# Fitting an antibody to the charged and nonpolar surface of gp17

The site on tail completion protein gp17 from Wohlfahrtiimonas chitiniclastica posed a mixed chemical problem. Acidic side chains, arginines and nonpolar residues lay close together across helices, strands and loops, and covering a charged group costs it favorable contact with water. The binder was an antibody Fv, numbered here sequentially along each chain. All structures and binding outcomes below were computed, not measured.

Target: MNQLIFNLFYQDDELKKLLTHKGMPQIFSGGLAPLDGALPYVTWQIISKVPTQTMGNQTKNNRSRIQFDIYSSDERQALQIQKLFNQRLERIGYVLRSAGPMREPETKHYRISQDVSFITGDLYE

Starting design: VH: QVQLVQSGAEVKKPGASVKVSCKAFGYTSTDPLTHWVRQAPGQGLEWVGWINLDNGPTRYAQKFQGRVTMTRDTSISTAYMELSRLRSDDTAVYYCARIESILVVALSSWGQGTMVTVSS VL: DIQMTQSPSSVSASVGDRVTIACQASQYISSDVNWYQQRPGKAPQLLIYKASTLQSGVPSRFSGSGSGTDFTLTINSLQPEDFATYYCQQALTLPFTFGGGTKLEIK

This is the structural model for those sequences.
């Protein structure tokens, strides 16, 4: 899963430019966030895994749902990051739903949440 | 090592519809999409759209929006492309194709093609 | 849509020759270019993806290069089986778009 998410980032120079701070990728797993409060950043987490039957054999695959959250102090930037992500994801057929931009009450930052579905083999669990 | 086998050639009149099938054998890819690409005689390649065989969503090239419908039957591992209101410039070989993996966006598996001829 | 302009439209060459085929995108596409070979009466076959990575089983006499808008496919020391039509394709955004093709013929 980390490899897939970084491949999506590194395949797109525009996303890399937006999501790099002090030479570090601003893409974090789980509930992590940049310690220095840098914006923008993206988080990802697995929210469900469901076994699927593969066509024509006994191979064990999973349908994984991944929640992506895009954080920015600028609504237009959050929408720009979403647009770039969606353009890349549609080539592989995956966006289930999105919500936002929403303004976080405490931080005043904008957040866009997206659920994405992937079919993965056992090695990518 | 997916193998894609398509339905046979079709001859249609202008205004009719055609439905081409694409059956997958030995499929273990993590990519659920079947793409459709066409090629008019002596011409280049043109992307028509894709269907997600896992859950059914579609995406069509704007040129075909409103005339193409893609469907699937997961019980027999088969994708379908239907093109309506046919005209003579729809005469082409129609290919189904799939990408190798979601890490490599390149059409590595192709069906043998289905010739669709539209003539009055 | 991103247009892919391919040149030349045809090339006559002999076995053992080196051939270079060019492809230009109408906008920046990074390295998101694929190359396909199509023999007469057959479906296209993937040769190269991500501008320069050879597909498994493709002979090393094929190579790809380029980034941004300008890309090339090079075939070193042509073999009889290399006489076919070659297509570039951008894979950055939908719709996927292809170059017009380059027919490589035996001289």
């Amino acid at each position: 899963m980390n490899q897939l998410i970084f491949n999506l980032f590194y395949q797109d120079d525009e996303l890399k430019k937006l999501l790099t701070h002090k030479g570090m990728p601003q893409i974090f797993s789980g509930g992590l966030a940049p310690l220095d409060g840098a914006l923008p950043y993206v988080t990802w987490q697995i929210i469900s895994k469901v076994p699927t039957q593969t066509m024509g054999n006994q191979t064990k695959n999973n349908r994984s749902r991944i929640q992506f959250d895009i954080y920015s102090s600028d609504e237009r930037q959050a929408l720009q990051i979403q647009k770039l992500f969606n353009q890349r994801l549609e080539r592989i057929g995956y966006v289930l739903r999105s919500a936002g931009p929403m303004r976080e009450p405490e931080t005043k930052h904008y957040r866009i949440s997206q659920d994405v579905s992937f079919i993965t083999g056992d090695l990518y669990e | 090592q997916v193998q894609l086998v398509q339905s046979g050639a079709e001859v249609k009149k202008p205004g009719a519809s055609v439905k081409v099938s694409c059956k997958a054998f030995g499929y273990t890819s993590t990519d659920p999409l079947t793409h459709w690409v066409r090629q008019a005689p002596g011409q280049g390649l043109e992307w028509v759209g894709w269907i997600n065989l896992d859950n059914g969503p579609t995406r069509y090239a704007q040129k075909f929006q409103g005339r193409v419908t893609m469907t699937r039957d997961t019980s027999i591992s088969t994708a379908y492309m239907e093109l309506s209101r046919l005209r003579s410039d729809d005469t082409a070989v129609y290919y189904c194709a799939r990408i190798e993996s979601i890490l490599v966006v390149a059409l590595s598996s192709w069906g043998q093609g289905t010739m669709v001829t539209v003539s009055s | 849509d991103i247009q892919m302009t391919q040149s030349p439209s045809s090339v006559s060459a002999s076995v053992g020759d080196r051939v270079t085929i060019a492809c230009q995108a109408s906008q920046y596409i990074s390295s998101d270019v694929n190359w396909y070979q199509q023999r007469p009466g057959k479906a296209p076959q993937l040769l190269i993806y991500k501008a320069s990575t050879l597909q498994s089983g493709v002979p090393s006499r094929f190579s790809g290069s380029g980034s941004g808008t300008d890309f090339t496919l090079t075939i070193n020391s042509l073999q009889p089986e290399d006489f076919a039509t070659y297509y570039c394709q951008q894979a950055l955004t939908l719709p996927f778009t292809f170059g017009g093709g380059t027919k490589l013929e035996i001289k």

Each design was built from and compared with the baseline, meaning the best design up to that point.

## Around target Arg91 and Asp13

With arginine in place of heavy Val105, predicted binding fell sharply. The valine, in CDR-H3, had rested against target Arg91, and the variant could not be placed reliably on the target. A long, positive side chain beside another arginine plausibly brought both crowding and repulsion.

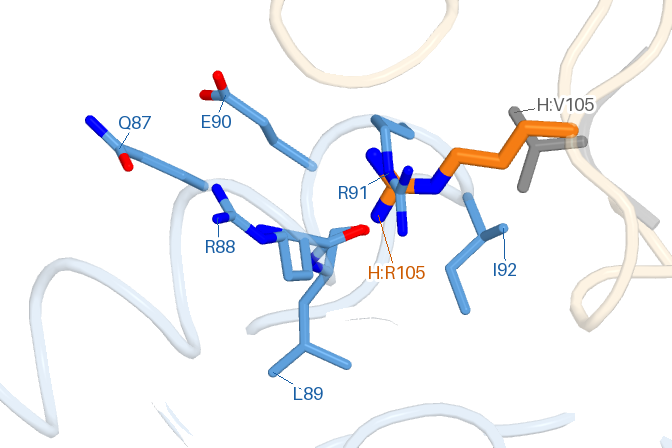
Arginine (orange) in place of heavy Val105 (gray), overlaid on the baseline pose, with target residues Gln87 through Ile92 (blue). The close-ups each come from a single predicted structure, whose polar contacts are dashed; some don't hold up in repeat predictions, and the text doesn't count them.

Consider arginine in place of light Ser30: modelled affinity was greatly lowered. This CDR-L1 serine had hydrogen-bonded to target Asp13. Although arginine can pair with aspartate, no dependable complex emerged, perhaps because the side chain was too long for the space.

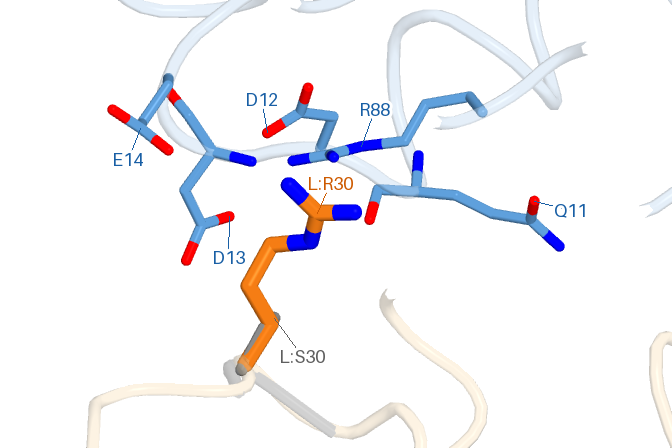
Arginine in place of light Ser30, overlaid on the baseline pose near target Asp12, Asp13 and Arg88.

Histidine in place of light Ser30 was an affinity-neutral mutation in the computed complex. It kept a hydrogen bond to target Asp13 and also lay against that residue, while heavy Leu103 reached target Tyr124. However, light Tyr28 lost its own hydrogen bond to Asp13, so the gains and the loss may have cancelled.

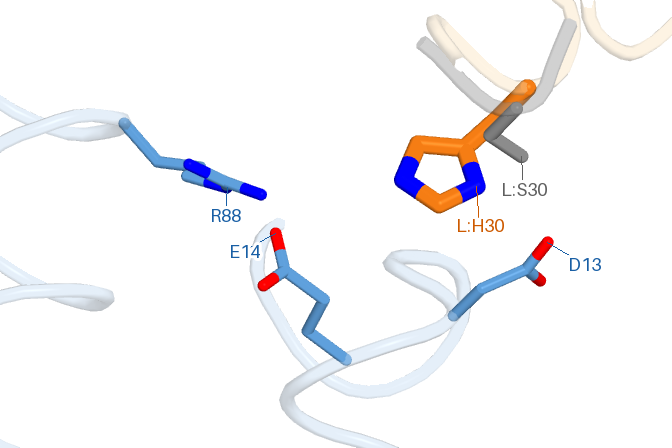
Histidine in place of light Ser30, with target Asp13, Glu14 and Arg88.

## CDR-H2 and CDR-L3

Valine in place of heavy Asp54 was predicted to disfavor complex formation. The aspartate had formed a salt bridge with target Arg63 and touched target Ile119, whereas valine met only target Thr52. The antibody shifted, and heavy Leu33 left target Gly93. New contacts elsewhere apparently did not repay the lost charge pair.

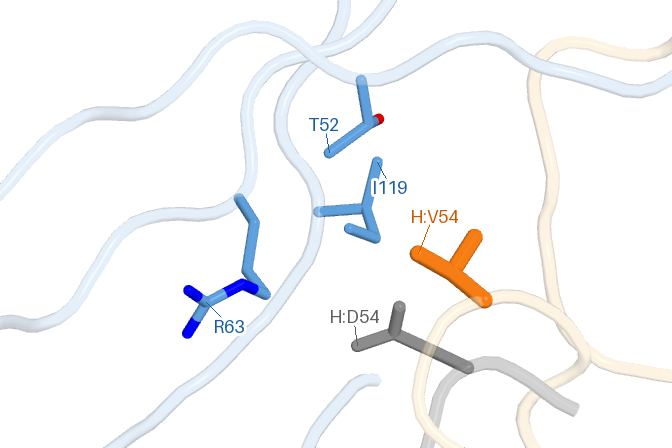
Valine in place of heavy Asp54, with target Thr52, Arg63 and Ile119.

With tyrosine in place of light Leu94, affinity was estimated to be far below the baseline's. The leucine had lain against target Glu90 and Arg91, whose charged tips sit on nonpolar stems. No trustworthy binding arrangement was found for tyrosine, suggesting that its larger, rigid ring did not fit.

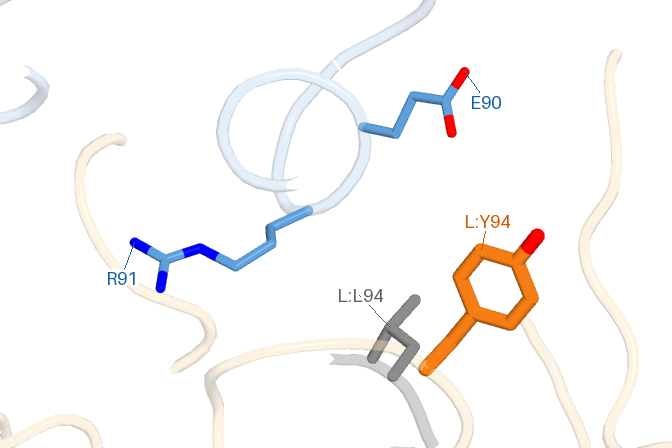
Tyrosine in place of light Leu94, with target Glu90 and Arg91.

## The light chain near target Asp12

Asparagine in place of light Ser30 improved predicted affinity, and this design became the baseline. Where serine had hydrogen-bonded to target Asp13, asparagine bonded to target Asp12 while resting against Asp13. Its short, neutral amide seemed to have the reach to engage both acidic residues.

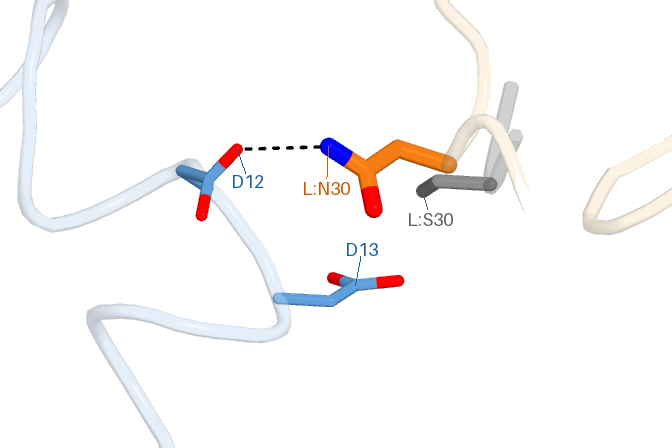
Asparagine in place of light Ser30, with target Asp12 and Asp13.

With phenylalanine in place of light Asp32, computed binding dropped steeply. The aspartate had sat near the like charge of target Asp12, so its removal might have been expected to help. Yet the variant had no reliable docked structure. The bulky ring may have cost more than any relief from repulsion was worth.

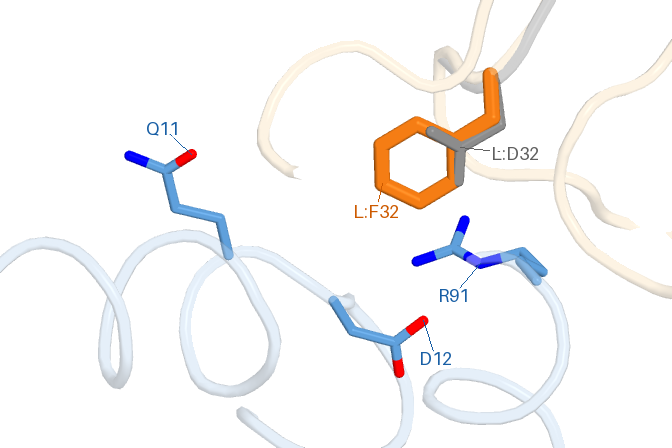
Phenylalanine in place of light Asp32, overlaid on the baseline pose near target Gln11, Asp12 and Arg91.

## CDR-H3 and CDR-L3 at target Arg91

Consider alanine in place of heavy Ser108 together with serine in place of light Ala91: predicted affinity hardly moved, and neither was kept. Heavy position 108 had no lasting target contact in either form. Light position 91 bonded to target Arg91 through its own backbone, which either residue could supply. Light Asn30 added a hydrogen bond to the backbone of target Asp13, without evident benefit.

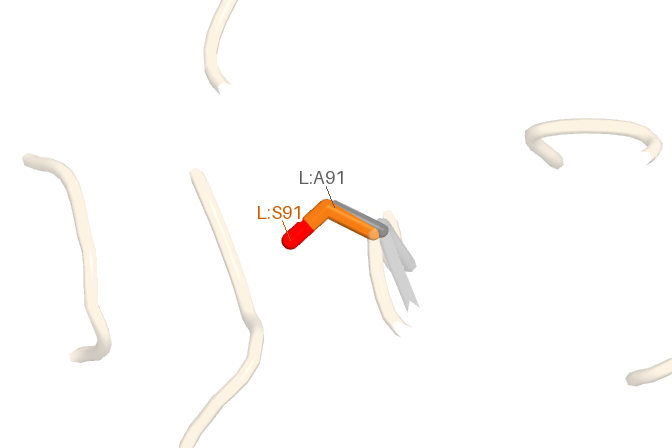
Serine in place of light Ala91, with no target residue near enough to be drawn.

Tyrosine in place of heavy Ile99 was an affinity-enhancing mutation in the modelled complex and was carried forward. Isoleucine had only grazed target Arg91, whereas tyrosine hydrogen-bonded to its backbone. In CDR-H2, heavy Asp54 gained a hydrogen bond to target Thr52, and heavy Asn55 and Pro57 engaged target Tyr94, although some CDR-H1 contacts disappeared. The benefit may have come from both tyrosine's polar reach and this rearrangement.

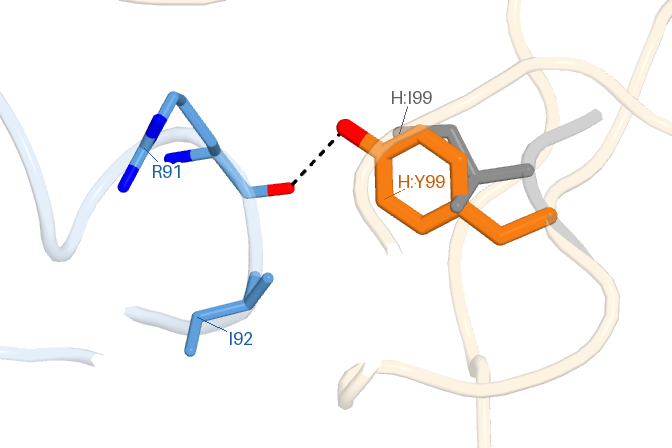
Tyrosine in place of heavy Ile99, with target Arg91 and Ile92.

## CDR-L1, CDR-L2 and CDR-H1

Leucine in place of light Asn30 was predicted to strongly disfavor complex formation. Leucine still touched target Asp12 and Asp13, but asparagine's hydrogen bonds to Asp12 and the Asp13 backbone were gone. Light Tyr28 also lost its hold on target Asp13. Because leucine and asparagine are similar in size, the likely fault was covering acidic groups without offering them a donor.

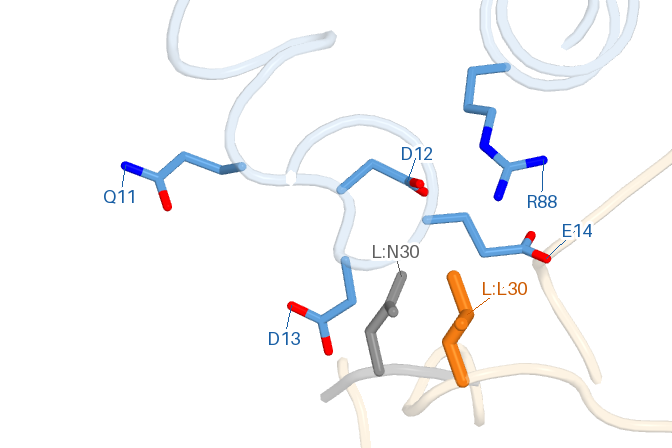
Leucine in place of light Asn30, with target Gln11 through Glu14 and Arg88.

With asparagine in place of light Lys50, estimated affinity was much lower than the baseline's. The lysine had merely brushed target Gln11, and asparagine made no stable contact, so direct contacts explained little. The antibody shifted, loosening its fit against target Asp13, Met55 and Arg91. Lysine's positive charge may have helped near the target's acidic loop.

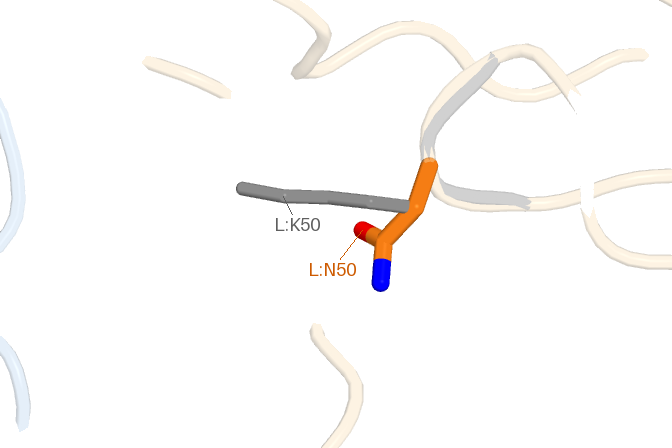
Asparagine in place of light Lys50, with the baseline overlaid on the new pose and no target residue near enough to be drawn.

Lysine in place of heavy Leu33, combined with serine in place of light Asn30, severely compromised predicted affinity. Lysine traded nonpolar contact with target Ile92 for a hydrogen bond to the backbone of target Arg91. Serine bonded to target Asp13 but gave up target Asp12. Serine had already ranked below asparagine, and burying lysine's charge could have added a penalty, but their shares could not be separated.

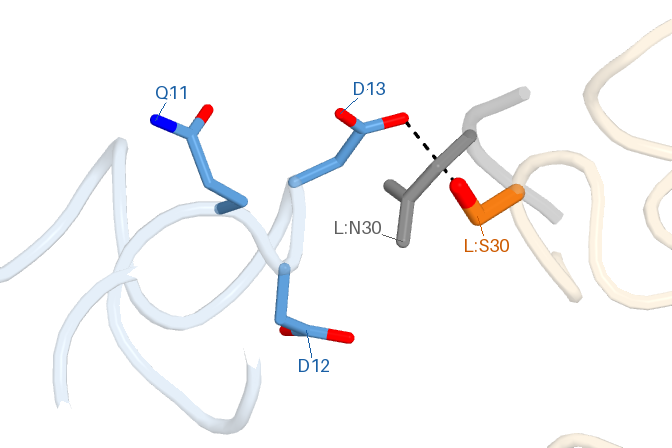
Serine in place of light Asn30, with target Gln11, Asp12 and Asp13.

## Around target Arg63 and Arg88

With aspartates in place of heavy Asn52 and Asn55, predicted binding rose, and both entered the baseline. Heavy position 52 went from skimming target Tyr94 to a salt bridge with target Arg63. Heavy position 55 kept its hydrogen bond to Tyr94, also bridged to Arg63, and pressed against both. With heavy Asp54, they formed an acidic cluster that plausibly complemented the arginine, though neither mutation was tested alone.

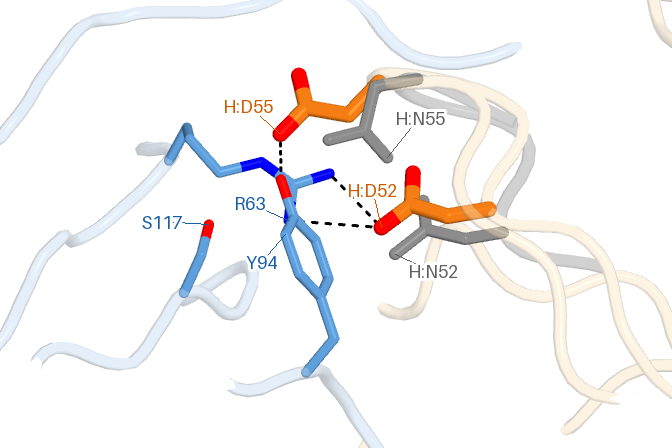
Aspartates in place of heavy Asn52 and Asn55, with target Arg63, Tyr94 and Ser117.

Consider valine in place of heavy Gly26 with aspartate in place of light Leu92: modelled affinity stayed about level, and the baseline stood. Glycine had scarcely met target Gly56, while valine contacted target Met55 and Asn57. The aspartate turned leucine's contact with target Arg88 into a salt bridge, and light Asp32 gained one too. However, the new charge also lay near target Asp12, and that repulsion may have offset the gains.

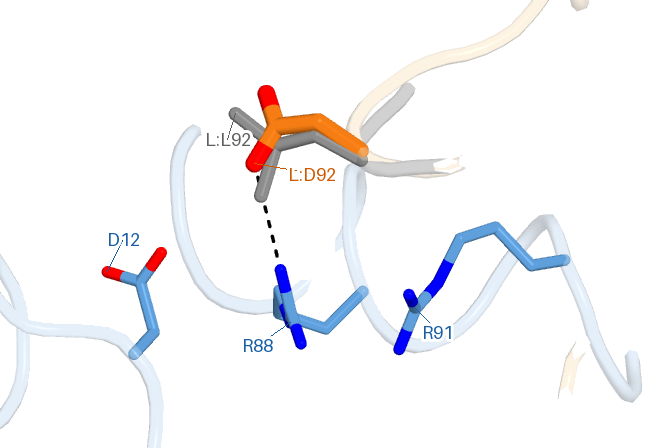
Aspartate in place of light Leu92, with target Asp12, Arg88 and Arg91.

## CDR-H1 and CDR-H2

Glutamate in place of heavy Pro32 with valine in place of heavy Leu33 was an affinity-reducing pair in the computed complex. The original residues had sat against target Ile119 and Ile92, respectively, and their replacements made only glancing contact. Heavy Asp55 also lost its bonds to target Arg63 and Tyr94. Looser nonpolar packing may thus have unsettled the neighboring loop, although neither mutation could be blamed individually.

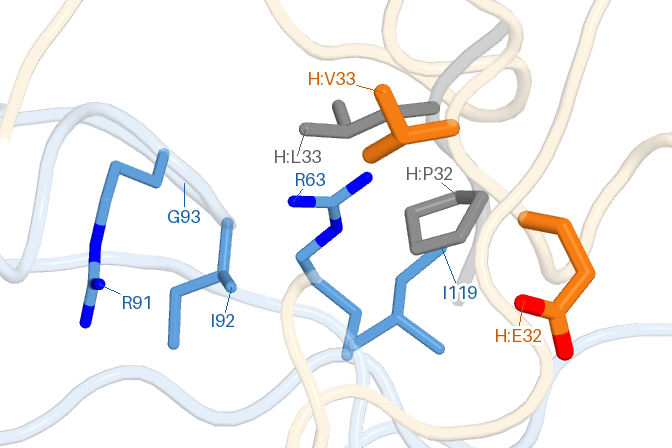
Glutamate in place of heavy Pro32 and valine in place of heavy Leu33, with target Arg63, Ile92 and Ile119.

Glycine in place of heavy Asp54 with glutamate in place of heavy Asp55 was predicted to leave complex formation essentially unaffected, and the pair was not kept. Glycine surrendered the hydrogen bond to target Thr52 and the salt bridge with target Arg63. Glutamate preserved the links to target Arg63 and Tyr94 and added a hydrogen bond to target Ser117. Losing heavy Asp54 was perhaps tolerable here because other carboxylates now served the arginine, unlike in the earlier valine design.

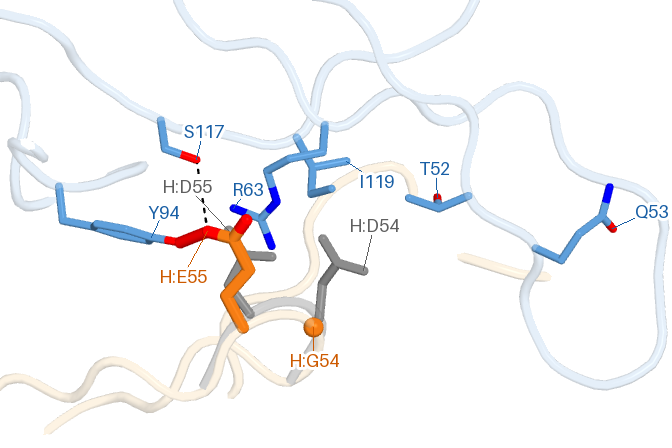
Glycine in place of heavy Asp54 and glutamate in place of heavy Asp55, with target Thr52, Arg63, Tyr94 and Ser117.

With proline in place of heavy Tyr27, affinity was estimated to be close to that of the baseline, which was retained. Tyrosine had only brushed target Asn57, and proline made no persistent contact. This side chain apparently contributed little to the interface.

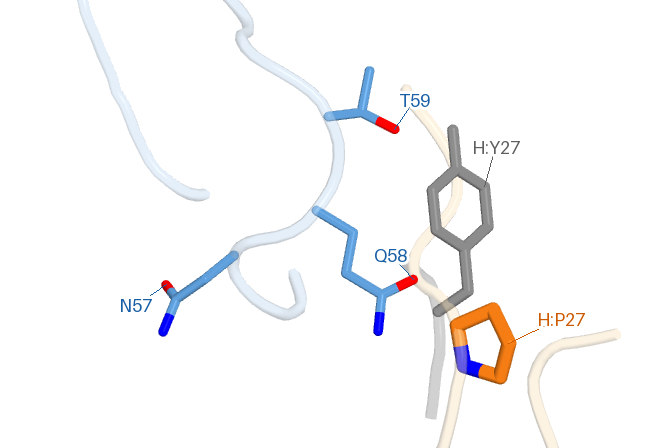
Proline in place of heavy Tyr27, with target Asn57, Gln58 and Thr59.

## The interface as a whole

The best design carried asparagine in place of light Ser30, tyrosine in place of heavy Ile99, and aspartates in place of heavy Asn52 and Asn55. Its predicted binding was far better than the starting design's, and its interface was modelled with confidence.

Final design: VH: QVQLVQSGAEVKKPGASVKVSCKAFGYTSTDPLTHWVRQAPGQGLEWVGWIDLDDGPTRYAQKFQGRVTMTRDTSISTAYMELSRLRSDDTAVYYCARYESILVVALSSWGQGTMVTVSS VL: DIQMTQSPSSVSASVGDRVTIACQASQYINSDVNWYQQRPGKAPQLLIYKASTLQSGVPSRFSGSGSGTDFTLTINSLQPEDFATYYCQQALTLPFTFGGGTKLEIK

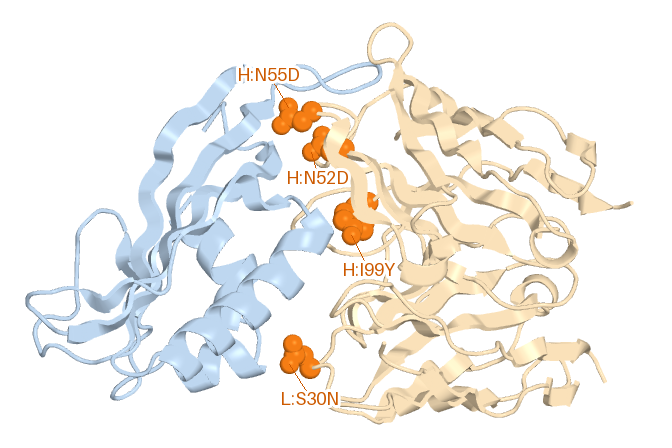
The whole final complex, with the target pale blue, the antibody pale orange and the side chains that differ from the start as orange spheres.

The predictions favored matching each patch separately. Target Arg63 was best served by acidic side chains among heavy positions 52, 54 and 55, while target Glu90 paired with heavy Arg59 and bonded through its backbone to heavy Trp50. Target Asp12 and Asp13 favored a compact, neutral donor, asparagine, at light position 30, supported by light Tyr28. Target Arg91 took hydrogen bonds from heavy Tyr99 and the backbone of light Ala91, within a nonpolar surround of heavy Val105, light Leu94 and light Phe96. Heavy Pro32, Leu33, Ile102 and Leu103 covered the nonpolar surface of target Ile119, Ile92 and Leu4.

The predictions argued against arginine at heavy 105, arginine or leucine at light 30, aromatic bulk at light 32 or 94, and changing heavy Pro32 and Leu33 in ways that loosened their packing. They also disfavored leaving target Arg63 without an acidic partner and exchanging light Lys50 for asparagine, however slight that lysine's direct contact appeared.